# Substitutions in a nanobody against an ArsR family regulator

The target is an ArsR family transcriptional regulator from Burkholderiales.

Target sequence: MNSDDAVTALAALAQEARLALFRLLVQAGEQGMTVGALASSAGLAMNKTSFHLRTLAHANLVQVLPEGRFVRYVARFDRMHALRDYLGENCCGSNPQACAPGAAQRDAPPQTSTATRGQG

Starting nanobody, numbered sequentially along the chain: QVQLVETGGGLVQPGGSLRLSCTASGFTFGRYWMYWVRQAPGKGLEWLSGIQNKKGSPSYARSVKGRFTISRDNAKNTLYLQMNSLQPDDTAVYFCVKVSDDEDDGDFIAYWGQGTQVTVSS

Predicted starting complex, target first:
């Protein structure tokens, strides 16, 4: 994923309805959802739902799967992971462990809890 | 008028290879998402692979990943599916599909070719 792809994806998610729709599709998994099911679950009009799904699809965040004349939407999990990895690429001065949850605890003042010797 | 014509189907032995072609007309080919979908006898439609416009990378169903390769040649208005290591359960009608948002409230609409038969048997 390059910078332009990341900006496009972030811009597509930076709207309340689109974020909600994307999260519904993530939760639906590989089965995905139709526009009607998404509109119902999100409490949106069909045409507004279709508009937002088109934005997500053009940003490569959802897959559009043909089913006869109409389509089903599925979240692109590979793209979601690629965006996460792009945002965290070379993090923490190229030392991801430096910012990992609990990383700062390794040099904390002495406490009664003794852990197994840390692996670096 | 959108027109999709699949060719390259036929009979092949197990382990064999085929390349399907889909010649498109009636639209600006490189702007639209193109897909391969198949239907085995007595089964529902199975999505196989999709390729988006210039910014999209190809995607594949798990059942064909590593064996099938989608590609397109925008200069020839042609979509391809290279199928390797074919097995009897790959026997189906293979459809070329265009997905477009040029109708009805901005939702995507699918346009289907007539299909081409692929038969994998000894």
């Amino acid at each position: 994923m390059n910078s332009d792809d990341a900006v496009t994806a972030l811009a597509a998610l930076a709207q309340e309805a689109r974020l909600a729709l994307f999260r519904l599709l993530v939760q639906a998994g590989e089965q995905g959802m139709t526009v009607g099911a998404l509109a119902s679950s999100a409490g949106l009009a069909m045409n507004k739902t279709s508009f937002h799904l088109r934005t997500l699809a053009h940003a490569n965040l959802v897959q559009v799967l043909p089913e006869g004349r109409f389509v089903r939407y599925v979240a692109r999990f590979d793209r979601m992971h690629a965006l996460r990895d792009y945002l965290g690429e070379n993090c923490c001065g190229s030392n991801p462990q430096a910012c990992a949850p609990g990383a700062a605890q390794r040099d904390a003042p002495p406490q009664t809890s003794t852990a197994t010797r840390g692996q670096g | 008028q959108v027109q999709l014509v699949e060719t390259g189907g036929g009979l092949v032995q197990p382990g064999g290879s085929l390349r399907l072609s889909c010649t498109a007309s009636g639209f600006t080919f490189g702007r639209y998402w193109m897909y391969w979908v198949r239907q085995a006898p007595g089964k529902g439609l199975e999505w196989l692979s999709g390729i988006q416009n210039k910014k999209g990378s190809p995607s594949y169903a798990r059942s064909v990943k590593g064996r099938f390769t989608i590609s397109r040649d925008n200069a020839k208005n042609t979509l391809y599916l290279q199928m390797n290591s074919l097995q009897p359960d790959d026997t189906a009608v293979y459809f070329c599909v265009k997905v477009s948002d040029d109708e009805d409230d901005g939702d995507f609409i699918a346009y289907w070719g007539q299909g081409t038969q692929v038969t994998v048997s000894s």

Every structure and outcome here is computed, and none comes from measurement.

## 1. F108V

Relative to the starting design, which is the first reference, F108V makes the predicted interaction much weaker. In the binder's CDR3 loop, F108 lies against target R54, A57, V64, V71 and Y73. With valine, the binder cannot be placed reliably, perhaps because a short, β-branched side chain fills this largely nonpolar patch poorly.

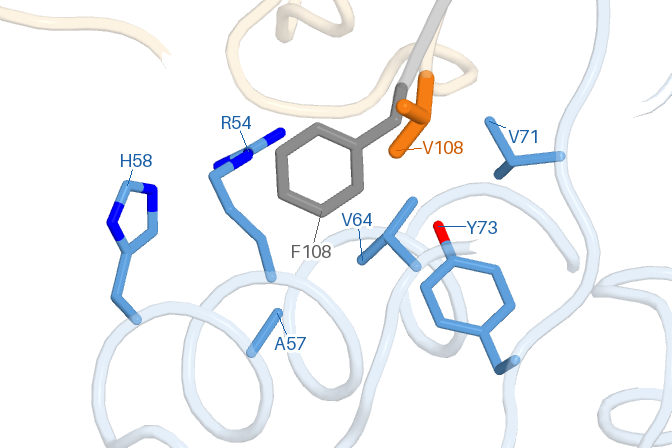
F108V overlaid on the reference pose near target R54, V64 and Y73, with the old side chain gray, the new one orange and target residues blue. These views use one predicted model apiece and draw its polar contacts as dashes; the text follows the consensus of the predictions, so the two can differ.

## 2. G106Y, D107S and A110H

Predicted affinity after G106Y, D107S and A110H, all in CDR3, is greatly reduced. In the reference, D107 touches target V35 and hydrogen-bonds to Y73, while binder G106 and A110 only graze the surface. The variant has no dependable pose. Loss of that hydrogen bond or crowding by the larger residues could be responsible.

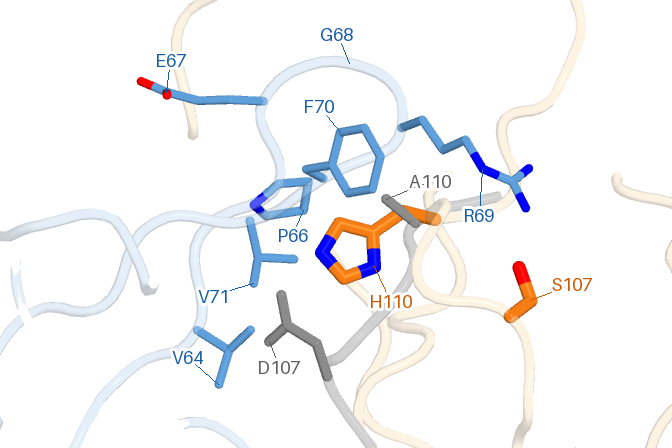
A110H and D107S overlaid on the reference pose, with target V64 and P66 through V71.

## 3. Q52I, D105I and F108D

It would seem that Q52I, D105I and F108D leave predicted affinity far lower. Q52 in CDR2 and D105 in CDR3 make only marginal contact in the reference, whereas F108 rests on the patch around target V64 and V71. No convincing complex emerges. Burying a charge there is plausibly costly, although this step does not isolate it.

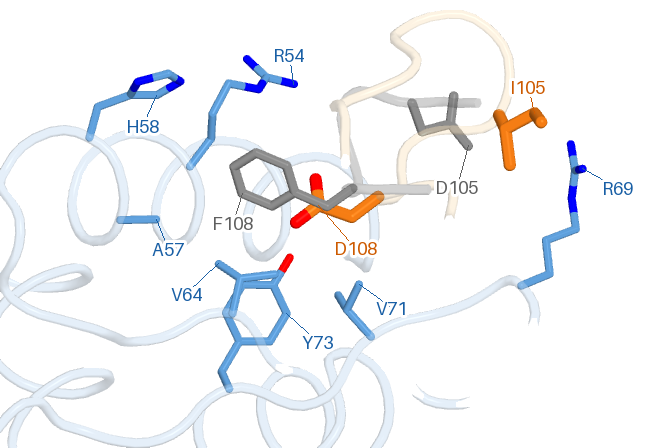
F108D and D105I overlaid on the reference pose near target R54, V64, R69, V71 and Y73.

## 4. F108I

Compared with the reference, F108I makes the modelled interaction much weaker. The phenylalanine's packing against target R54, A57, V64, V71 and Y73 gives way to an uncertain pose. Hydrophobicity alone therefore appears insufficient, and the β-branch that isoleucine shares with valine may be the wrong shape.

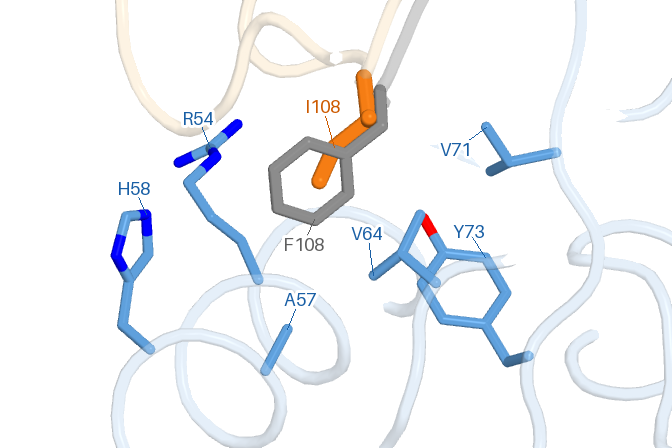
F108I overlaid on the reference pose near target R54, A57, V64, V71 and Y73.

## 5. D101Y

Computed affinity after D101Y in CDR3 is improved, and this variant becomes the reference. The aspartate both lies against target R54 and forms a salt bridge with it. Tyrosine keeps only the packing, and its ring may suit the long arginine side chain.

Neighbouring changes may also contribute. Binder D105 gains a salt bridge to target R69, the G106 backbone hydrogen-bonds to target S50, and A110 settles against target P66, while F108 loses contact with target A57.

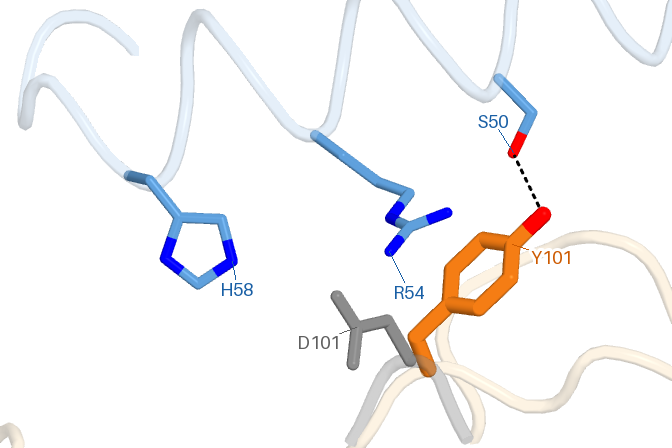
D101Y with target S50, R54 and H58.

## 6. D104E

D104E appears to leave predicted affinity about where it was, and it is not retained. Neither acid makes a lasting target contact from this CDR3 position, so the extra methylene probably has little to act on.

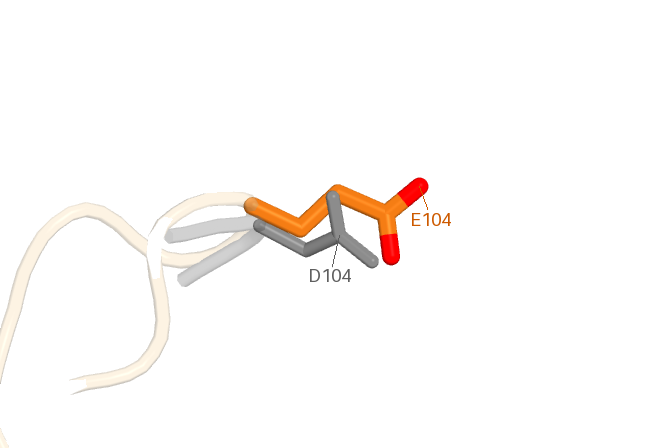
D104E, with no target residue near enough to be drawn.

## 7. W33P, G106Q and F108L

Relative to the reference, W33P, G106Q and F108L make the predicted interaction much stronger, and all three are carried forward. In CDR1, proline gives up the contacts of W33 with target A57, H58 and V64. Q106 trades the glycine's backbone hydrogen bond to target S50 for packing against M46 and N47. L108 keeps the phenylalanine's contacts with target R54, V64, V71 and Y73, possibly because leucine, like phenylalanine, branches beyond the β-carbon.

Elsewhere, binder D105 now meets target F70, and D107 gains a hydrogen bond to target S50. Binder Y35 loses its hydrogen bond to the target V64 backbone, and A110 loses its packing with target P66. The gain cannot be assigned to any one substitution.

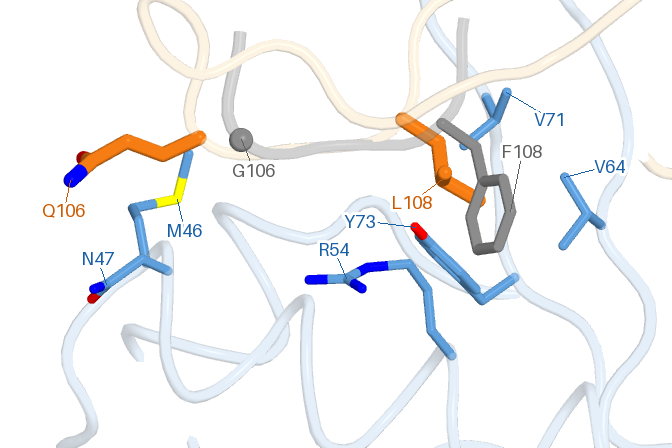
F108L and G106Q with target M46, N47, R54, V64, V71 and Y73.

## 8. Q106A

Expected affinity after Q106A is sharply reduced. The glutamine lies along target M46 and N47, and with alanine the binder has no reliable placement. This single substitution suggests that the reference depends on a side chain long enough to reach those helical residues.

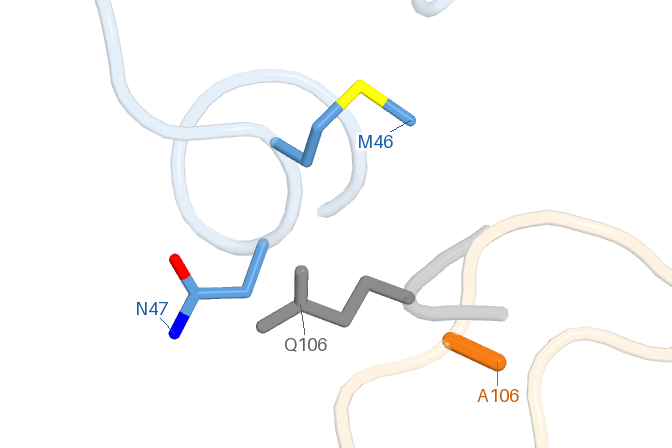
Q106A with target M46 and N47.

## 9. D105V, I109D and A110W

It would seem that D105V, I109D and A110W leave computed affinity far lower. In the reference, these CDR3 residues hold target R69 and F70: D105 by a salt bridge and packing, I109 by packing, and A110 by a hydrogen bond between its backbone and that of R69. The variant's pose is unresolved. Removing the charge partner, replacing a hydrophobic contact with an acid and adding bulk are all possible causes.

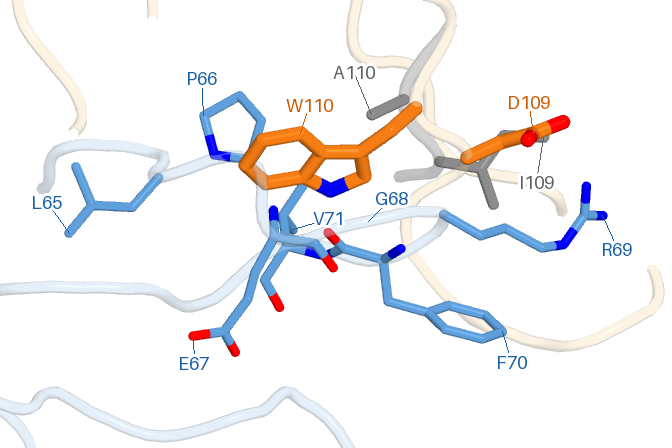
A110W and I109D overlaid on the reference pose beside target L65 through V71.

## 10. S59Y, V97L and D105E

Against the reference, S59Y, V97L and D105E make the modelled interaction weaker. In CDR2, S59 skims target Q63 and R76, and tyrosine skims only R76. In CDR3, L97 still meets target P66, and E105 preserves the salt bridge to target R69 and the packing with F70.

The main losses lie elsewhere. Binder Y35 leaves target V64 and P66, and framework R62 loses its salt bridge to target E30, although A110 regains target P66. The larger side chains may disturb the fit, but the contacts do not show which is responsible.

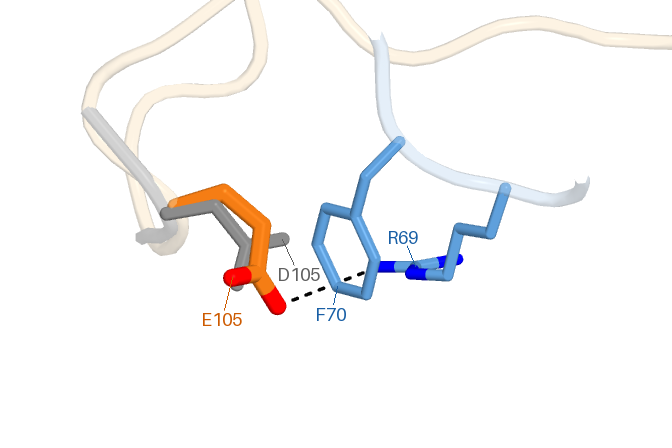
D105E with target R69 and F70.

## 11. D105M, Q106S and L108Q

Predicted affinity after D105M, Q106S and L108Q is greatly reduced, and no trustworthy pose remains. Methionine cannot form the salt bridge to target R69, serine has less reach toward target M46 and N47, and glutamine brings a polar amide to the patch around target V64 and V71. Any of these could contribute.

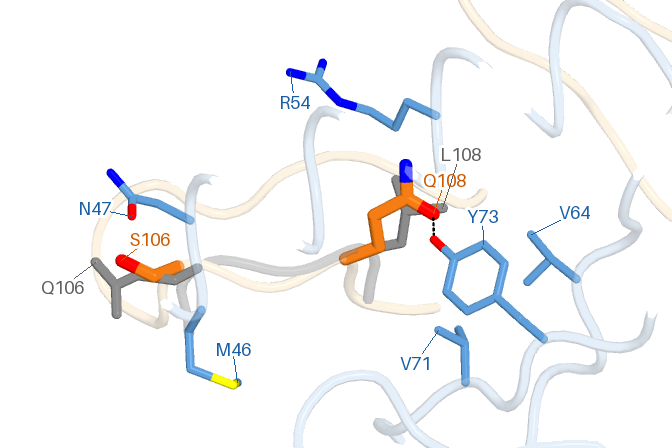
L108Q and Q106S with target M46, N47, R54, V64, V71 and Y73.

## 12. D102N

D102N seems to leave expected affinity essentially where it was, so the reference stands. Aspartate and asparagine alike only brush target R69, which suggests that charge at this CDR3 position matters little.

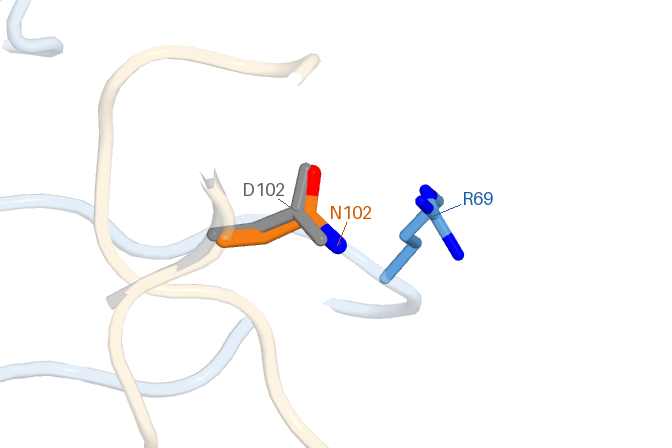
D102N with target R69.

## 13. D107W, I109W and A110I

Relative to the reference, D107W, I109W and A110I make the computed interaction much weaker. D107 sits against target V35 and Y73 and hydrogen-bonds to S50 and Y73, while binder I109 and A110 lie along target R69. The variant cannot be positioned with confidence. This stretch of CDR3 may lack room for so much bulk, and tryptophan cannot accept hydrogen bonds as a carboxylate does.

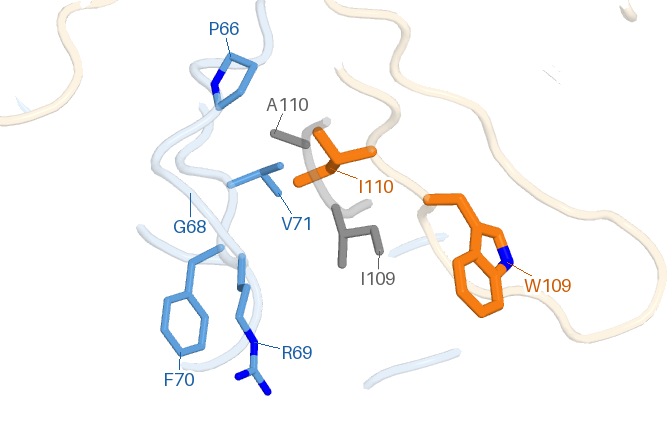
A110I and I109W with target P66, G68, R69, F70 and V71.

## 14. Y35M, D102G and D107E

Modelled affinity after Y35M, D102G and D107E is sharply reduced. In the reference, Y35 in CDR1 covers target V64 and P66, D102 is peripheral, and D107 bonds to target S50 and Y73. No clear binding mode is found for the variant. Loss of the aromatic ring, a more flexible loop or an overlong acid could each explain the result.

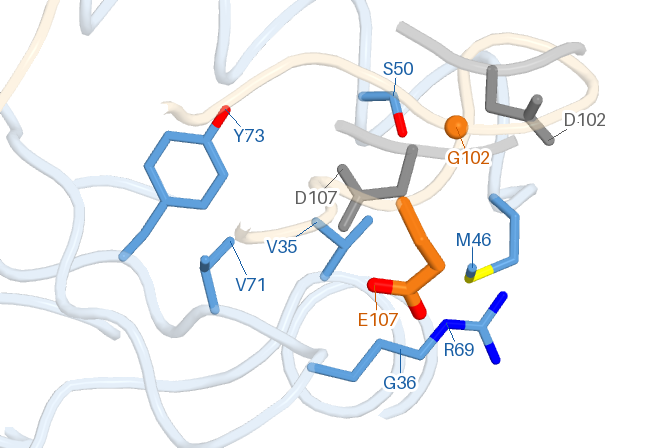
D107E and D102G with target V35, S50, R69 and Y73.

## 15. L108D

It would seem that L108D leaves predicted affinity far lower. Leucine contacts target R54, V64, V71 and Y73. In a shifted pose, aspartate instead touches target V35 and V71 and hydrogen-bonds to S50 and Y73.

Binder P33, V37 and Q52 gain contacts with target R54, P66 and H58, respectively. However, binder Y35 loses target P66, Y101 loses target R54, and the salt bridge from R62 to target E30 breaks. The carboxylate probably favors polar partners over the nonpolar patch, and the new contacts do not compensate.

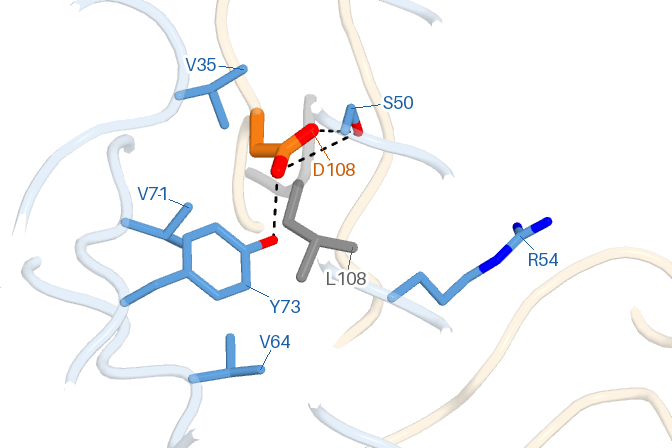
L108D with target V35, S50, R54, V64, V71 and Y73.

## Final design

The best design is that of step 7, which carries W33P, D101Y, G106Q and F108L. Its predicted binding is far better than that of the starting nanobody, and its interface is modelled with moderate confidence.

Final sequence: QVQLVETGGGLVQPGGSLRLSCTASGFTFGRYPMYWVRQAPGKGLEWLSGIQNKKGSPSYARSVKGRFTISRDNAKNTLYLQMNSLQPDDTAVYFCVKVSYDEDDQDLIAYWGQGTQVTVSS

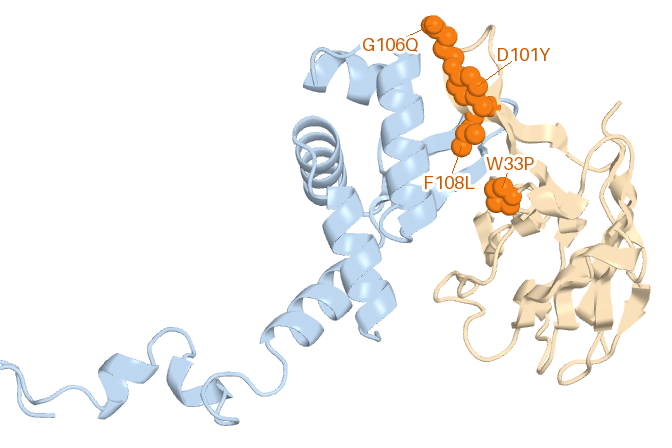
The final complex, with the target pale blue, the binder pale orange and the side chains that differ from the start as orange spheres.

## What the target wants from a binder

The predictions favor an interface carried mainly by CDR3. Single substitutions give the clearest evidence. Binder position 108 suits a hydrophobic residue without a β-branch, leucine or phenylalanine, against target R54, V64, V71 and Y73. Position 106 favors glutamine over alanine beside target M46 and N47, and position 101 favors tyrosine over aspartate against target R54.

Combined substitutions suggest, less firmly, keeping an acid at binder position 105 for target R69, aspartate at 107 for target S50 and Y73, and isoleucine at 109 with a small residue at 110 beside target R69. Outside CDR3, the favored pose retains binder Y35 on target V64 and P66, framework W47 and W112 along the target's Q63 to G68 segment, and binder R62 paired with target E30.

The predictions disfavor aspartate, valine or isoleucine at 108, shortening Q106, and adding several bulky side chains across 107 to 110. Conservative substitutions at 102 and 104 offer no predicted gain.